The surface we are looking at has a helix on one side, a patch of beta strands beside it, and a loop that carries a glutamate. It belongs to small nuclear ribonucleoprotein E from teleost fish, and the binder covering it is a nanobody. Every structure here is computed, and every change in binding is predicted rather than measured.

Here is the target: MAYRGQGQKVQKVMVQPINLIFRYLQNRSRIQVWLYEQVNMRIEGCIIGFDEYMNLVLDDAEEVHMKTKNRKPLGRIMLKGDNITLLQSVSN

And here is the starting nanobody: QVQLVESGGGLVQPGGSLRLSCAASGFISDRSIFAWFRQAPGKEREGVSWLILRTGKETYVDSVKDRFTISRHNANNTVYLQMNMLKPEDTAIYYCAALVSRSGDIFRPSDIYWGQGTQVTVSS

Folding the sequences together gives this model.
């Protein structure tokens, strides 16, 4: 019984960074990154590198604003691992 | 160039234990990450555990937490996966992987080295 509480929406699953990082680094899949204490904006991009602290280098990155769905291009960025709570595949 | 050789796979009954070894040759720096992956029949290869050499941090996926232990020899050239309380769903080819930082601050796809894999079969 995965959802005892509300049951109205699918909850995001816990991050499995080793699986996601490996998959995305090899497949160049686009991912969505959930940020610590930030519910209104997420980052999307393709992982092209990372370090031992799980800081990620994303290419073709965008800010995605969850209420408006507006997108702001960021180009190539590094995300600090301490700010990441969840990595999720974006369907192509 | 880095080479990885796994050993220790085999057939074991449910509830049993196995210890996998990954012997590394070539340059290994303190910034390297060792990982164990597995691939069950019909499934994608998945990470199981990893060890960050610089910090000693061990990470496990939930399905093996408290049953598997990743560790290394003091010389930094051999990494182990102790697998206890084995279940039929642990049946897979187990691969050692290393991410070896050679010239930069980040790991790229070209920094990943794979072993050939060792079969683990958990069956009555």
């Amino acid at each position: 019984m995965a959802y005892r509480g509300q049951g109205q929406k699918v909850q995001k699953v816990m991050v499995q960074p080793i699986n996601l990082i490996f998959r995305y680094l090899q497949n160049r899949s686009r991912i969505q990154v959930w940020l610590y204490e930030q519910v209104n904006m997420r980052i999307e991009g393709c992982i092209i590198g990372f370090d031992e602290y799980m800081n990620l280098v994303l290419d073709d990155a965008e800010e995605v604003h969850m209420k408006t769905k507006n997108r702001k291009p960021l180009g190539r960025i590094m995300l600090k691992g301490d700010n990441i709570t969840l990595l999720q595949s974006v369907s192509n | 160039q880095v080479q990885l050789v796994e050993s220790g796979g085999g057939l074991v009954q449910p509830g049993g234990s196995l210890r996998l070894s990954c012997a590394a040759s070539g340059f290994i720096s303190d910034r390297s990450i060792f990982a164990w992956f597995r691939q069950a029949p019909g499934k994608e290869r998945e990470g199981v555990s990893w060890l960050i050499l610089r910090t000693g941090k061990e990470t496990y996926v939930d399905s093996v937490k408290d049953r598997f232990t990743i560790s290394r020899h003091n010389a930094n050239n051999t990494v182990y996966l102790q697998m206890n309380m084995l279940k039929p769903e642990d049946t897979a080819i187990y691969y050692c992987a290393a991410l070896v930082s050679r010239s930069g601050d980040i790991f790229r796809p070209s920094d990943i080295y794979w072993g050939q894999g060792t079969q683990v079969t958990v069956s009555s």

We number each chain sequentially, without an antibody numbering scheme. On the target's helix, I18, F22, R23 and L25 meet the binder's W50, F37, E44 and P109, respectively. On the strands, target F50 meets L99, I106 and F107 of CDR3, the binder's third binding loop. The target's loop glutamate, E52, forms salt bridges with binder R31 and R54. Each trial alters the best design so far, which we call the incumbent.

We begin with I52L in CDR2, and predicted binding is essentially unchanged. The isoleucine rests against target E52, whereas leucine only grazes it, and binder W50 loses contact with target M54. These contacts seem to matter little, and we keep the starting design.

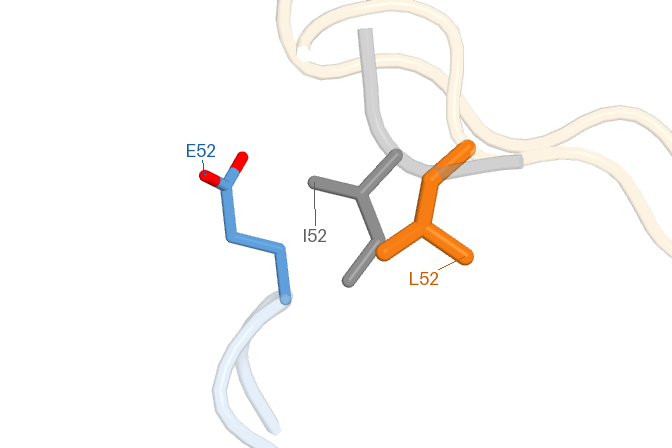
Here is I52L beside target E52, with the old side chain in gray, the new one in orange and the target in blue. These views use one predicted model apiece and draw its polar contacts as dashes; the description keeps to bonds found in a majority of the models.

Next is R31L in CDR1, which also comes out level in silico. Leucine gives up the arginine's salt bridge to target E52 and finds no lasting partner, while binder I33 leaves E52 too. Perhaps the bridge is dispensable because binder R54 already pairs with that glutamate. The arginine stays.

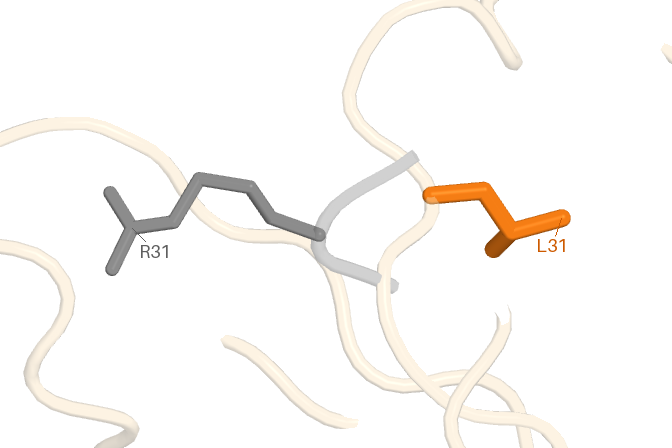
R31L is shown with the old binder laid onto the new pose.

S101K, in CDR3, brings a predicted gain. The serine has no consistent contact with the target, but the longer, positively charged lysine forms a salt bridge with target E52. That new pairing is the likely reason, and this design becomes the incumbent.

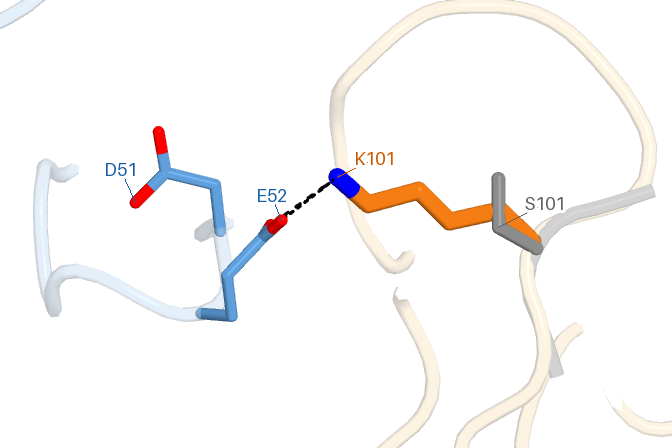
S101K appears with target D51 and E52.

Now we take two CDR3 replacements together, I106P and P109I, and predicted binding is weaker. Proline at 106 still lies against target F50 and V57, while position 109 trades target L25 for F22 and Q26. Binder R54 also loses its salt bridge to target E52. This trial alone cannot apportion the blame, and the pair is set aside.

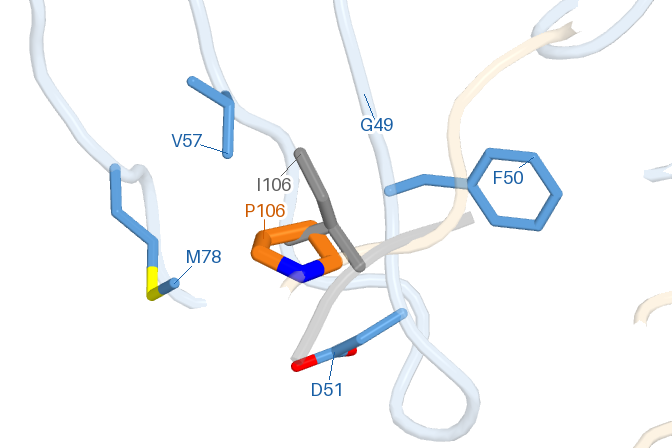
I106P, from the paired replacements, is drawn with target G49, F50, D51, V57 and M78.

I106P on its own underperforms the incumbent in silico. Proline keeps target F50 and V57 and adds G49, and binder W50 reaches target Q16, yet the bridge from binder R54 to target E52 again disappears. Proline restricts the backbone, so it may shift how the binder sits. It could account for the previous loss as well, and we retain isoleucine.

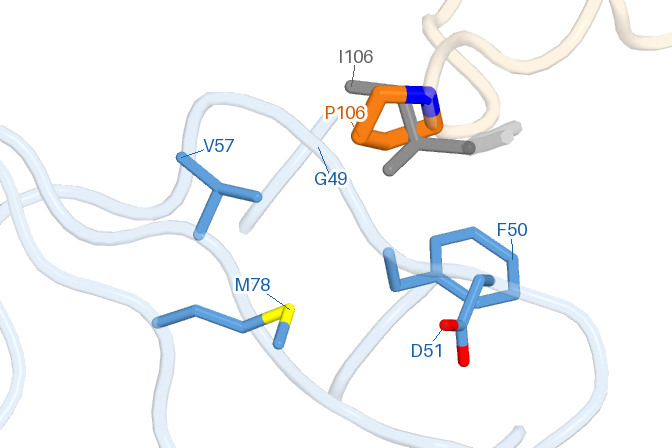
I106P is seen among target G49, F50, D51, V57 and M78.

With S29T in CDR1 and P109I in CDR3, predicted binding is stronger. Neither serine nor threonine at 29 engages the target, while position 109 moves along the target helix from L25 to Q26. Removing a proline may let CDR3 settle more comfortably, but neither replacement is tested alone, so the credit belongs to the pair. Both go forward.

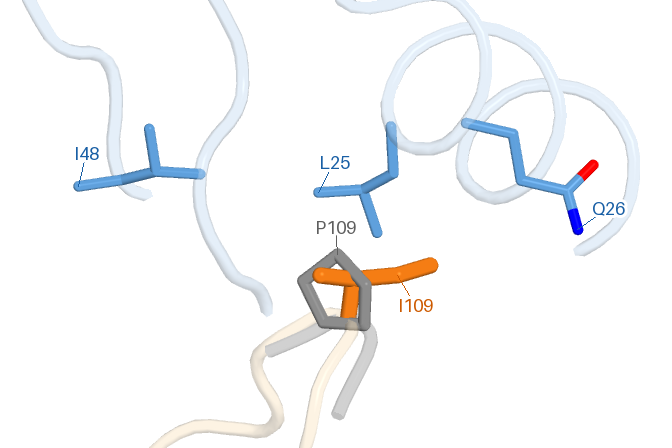
P109I is pictured with target L25, Q26 and I48.

The next trial, R102P in CDR3, outperforms that new incumbent in silico. Neither residue holds on to the target, and the differences lie elsewhere. Binder I33 gains target I18, and binder W50 now leans on target N19 and hydrogen-bonds to it, while the backbone of binder G47 loses its bond to N19. A stiffer loop may favor this seating, and the proline is kept.

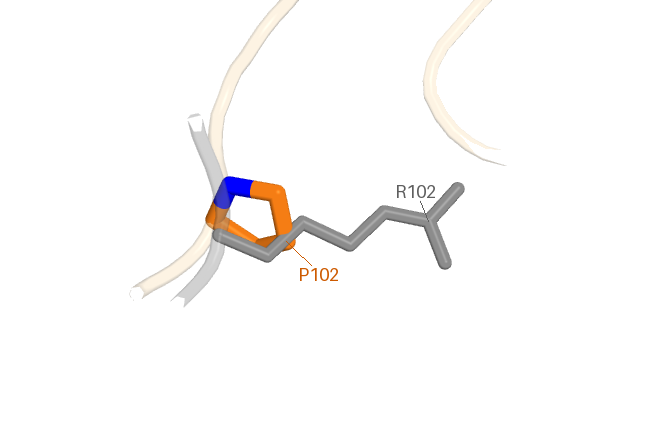
This is R102P, with no target residue near enough to draw.

We return to I106P on this updated background, and the predicted loss is large. Where isoleucine lies against target F50 and V57, the proline variant cannot be placed reliably, so we have no new contacts to read. A loop already carrying P102 may tolerate another constraint poorly. I106 stays.

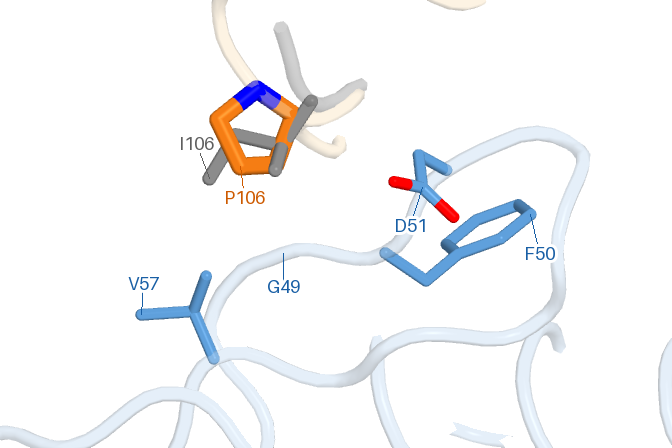
I106P is displayed with target G49, F50, D51 and V57.

One position along, F107L makes predicted binding much weaker. Both residues touch target F50 and share a backbone-to-backbone hydrogen bond with it, but only phenylalanine extends over target D51 and E52. Binder W50 also loses its hydrogen bond to target N19. The broad, flat ring seems to supply coverage that leucine cannot, and we keep it.

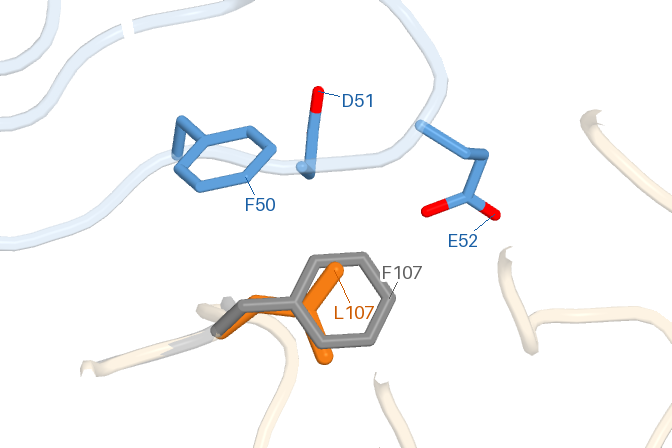
F107L is shown against target F50, D51 and E52.

Back in CDR2, I52Y underperforms in silico. In this incumbent, isoleucine only brushes target E52 and M54, and tyrosine settles against target I18 instead. Hydrogen bonds appear from the backbone of binder G47 to target N19 and from binder R54 to target Y53. These gains do not explain the result, though the ring may be too bulky here. Isoleucine remains.

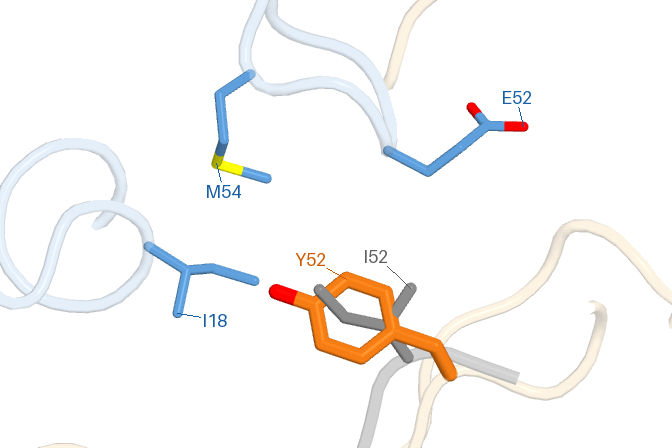
I52Y appears alongside target I18, E52 and M54.

E58T, also in CDR2, leaves predicted binding about where it is. Neither side chain makes a lasting contact with the target, so this negative charge appears to matter little. The incumbent stands.

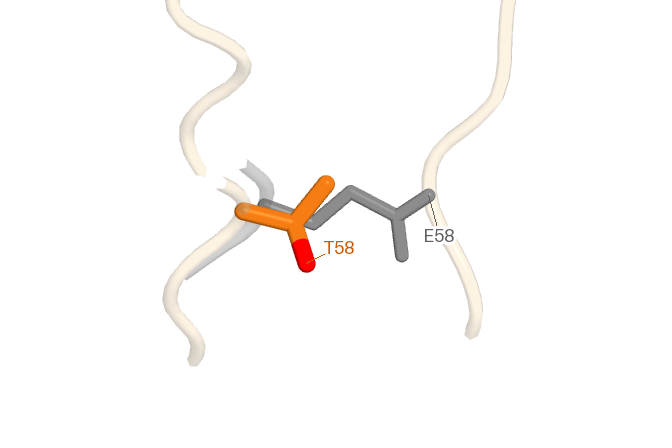
E58T is drawn with no target residue in range.

For S103T in CDR3, the prediction is again a tie. Both small polar residues stay clear of the target. Binder R54 picks up a hydrogen bond to target Y53 without evident benefit, and we stay with serine.

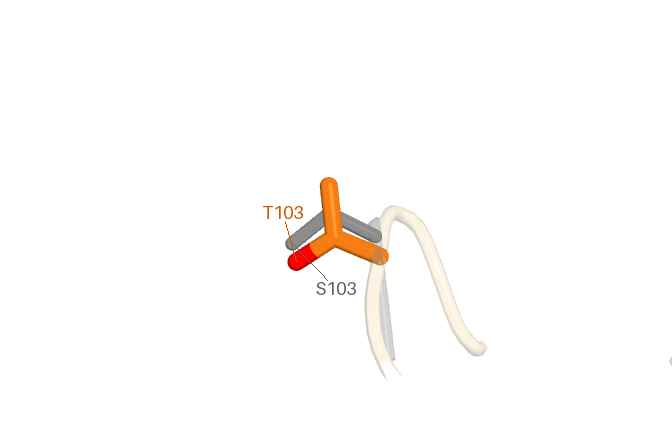
Here is S103T, with no target residue close enough to include.

L99N, in CDR3, produces a large predicted loss. Leucine sits against the ring of target F50, and with asparagine the binder has no dependable modelled placement. The two side chains are similar in size, which suggests a chemical cause: a polar amide is costly to bury against a hydrophobic ring. Leucine is retained.

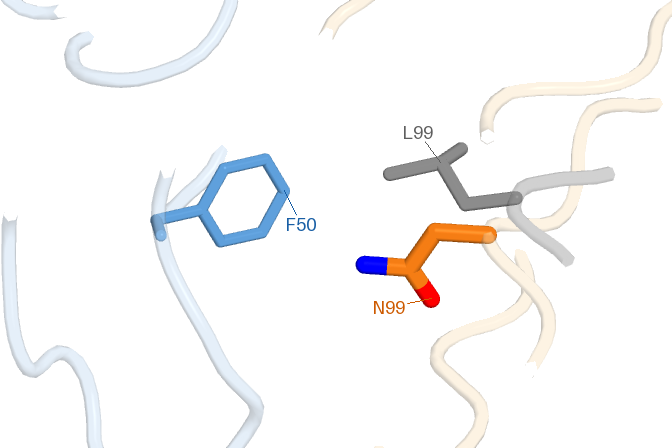
L99N is pictured beside target F50.

T55S in CDR2 makes no appreciable difference in silico. Neither residue has a persistent target partner in this comparison, and although binder R54 stops resting on target Y53, that seems to cost little. We keep threonine.

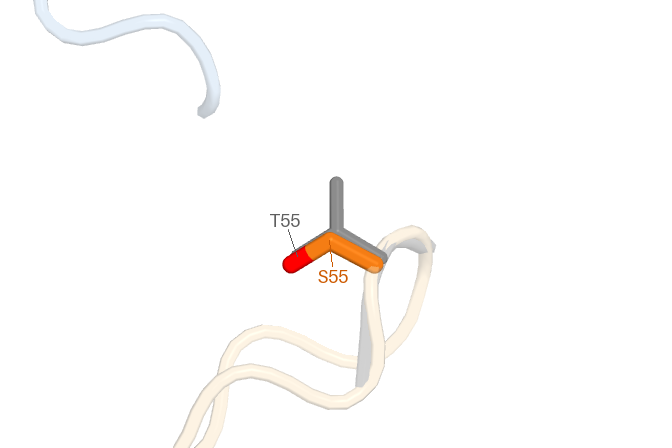
This view shows T55S, with no target residue near enough to appear.

With V100A in CDR3, the design outperforms the incumbent in silico. Neither valine nor alanine engages the target directly. Elsewhere, binder I52 gains target E52 and binder I109 gains target F22, while binder K101 loses its bridge to E52 and binder F107 loses packing against target F50 and E52. The smaller residue may let the loop resettle, but this mixed exchange offers no clear explanation. Alanine goes forward.

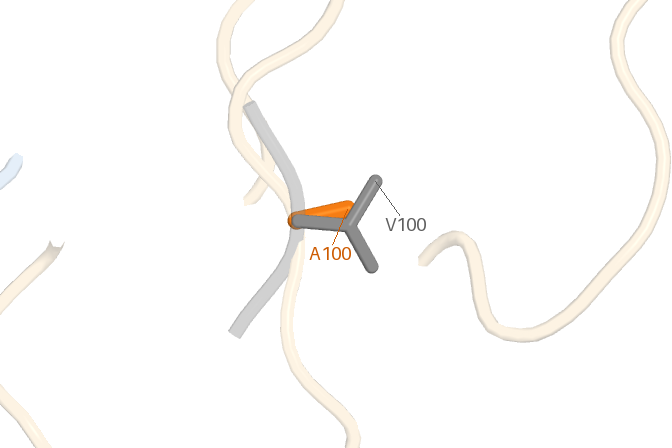
V100A is seen without target residues, none being close enough to draw.

Now comes L99I, and predicted binding weakens. Isoleucine keeps target F50 and adds F22, binder F107 recovers target F50 and E52, and binder R54 bonds to target Y53. Against that, binder W50 loses target F22 and its hydrogen bond to N19, and binder I52 leaves target E52. Branching next to the backbone may disturb the wider fit, so shape seems to count at 99 as well as hydrophobicity. Leucine stays.

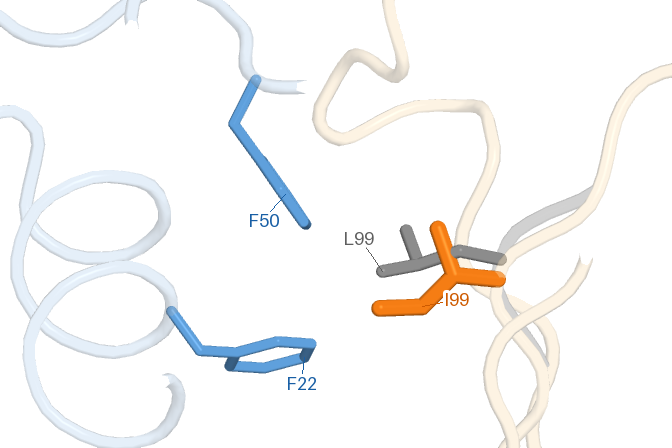
L99I is displayed with target F22 and F50.

Together, W50T and I52R in CDR2 underperform by a wide margin in silico. Tryptophan spans target I18, N19 and F22 and hydrogen-bonds to N19, whereas threonine reaches only I18. At 52, packing against target I18 and E52 gives way to contact with M54 and a hydrogen bond to the E52 backbone.

Target F22 also exchanges binder I109 for L99, and binder E44 and R54 gain polar links to target R23 and Y53, respectively. Losing the large ring is a plausible cause, but we cannot separate it from adding the arginine. Neither is kept.

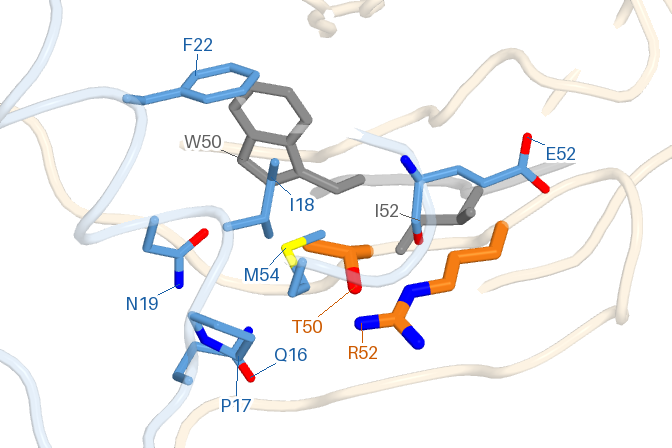
W50T and I52R are shown with target residues including I18, N19, F22, E52 and M54.

I109L in CDR3 matches the incumbent in predicted binding. Both isomers lie along target F22, L25 and Q26, so this part of the helix appears to accept either shape. We carry on with isoleucine.

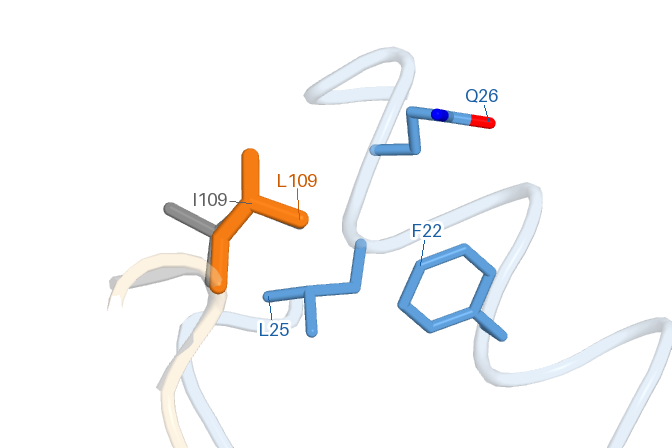
I109L appears with target F22, L25 and Q26.

Next door, R108G gives much weaker predicted binding. The arginine sits near target R76, so you might expect its removal to relieve repulsion. Glycine, however, only skims target I48, G49 and V57. Binder W50 loses target F22 and its bond to N19, and binder F107 loses target D51, even as binder L99 and W114 gain target F22. Glycine's flexibility may unsettle CDR3 and shift the whole binder. The arginine remains.

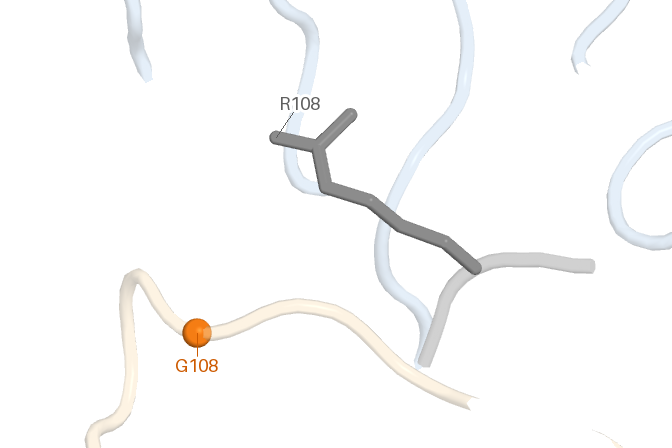
R108G is drawn with the old binder superimposed on the new pose.

The best design overall is therefore the one that emerges from the V100A trial, carrying S29T, V100A, S101K, R102P and P109I. Its predicted binding is far stronger than that of the start, and its interface is modelled with confidence.

Its sequence is: QVQLVESGGGLVQPGGSLRLSCAASGFITDRSIFAWFRQAPGKEREGVSWLILRTGKETYVDSVKDRFTISRHNANNTVYLQMNMLKPEDTAIYYCAALAKPSGDIFRISDIYWGQGTQVTVSS

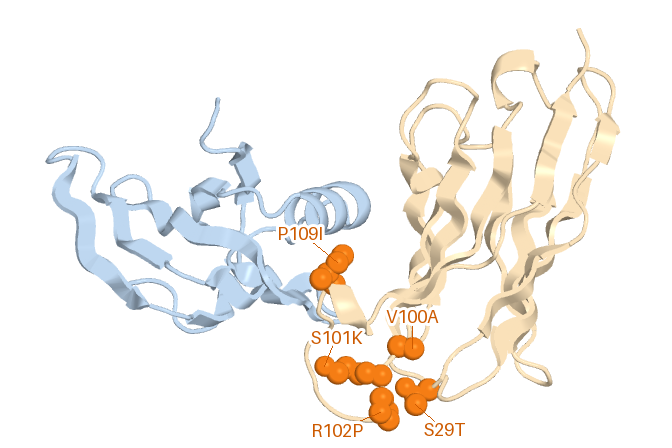
The whole final complex has the target in pale blue, the binder in pale orange and the side chains that differ from the start as orange spheres.

So what does this target want? Over the strands around target F50, the predictions favor hydrophobic binder residues of particular shapes: leucine at 99, isoleucine at 106, and an aromatic ring at 107, whose backbone bonds to that of F50. On the helix, they favor designs that keep binder W50 across target I18, N19 and F22, with isoleucine or leucine at 109. Binder F37 and I112 complete the cover of target F22.

Around target E52, the favored design offers positive charge from binder R31 and R54, although the R31 bridge appears dispensable where it is tested, and the K101 bridge is gone by the end. A medium-sized aliphatic residue suits binder position 52. Away from direct contact, alanine at 100 and proline at 102 bring predicted gains, perhaps by shaping CDR3.

The predictions disfavor proline at binder position 106, glycine at 108, asparagine or isoleucine at 99, leucine at 107, tyrosine at 52, and W50T combined with I52R. Several of these add contacts and still underperform in silico, so judge each replacement by what happens across the whole interface.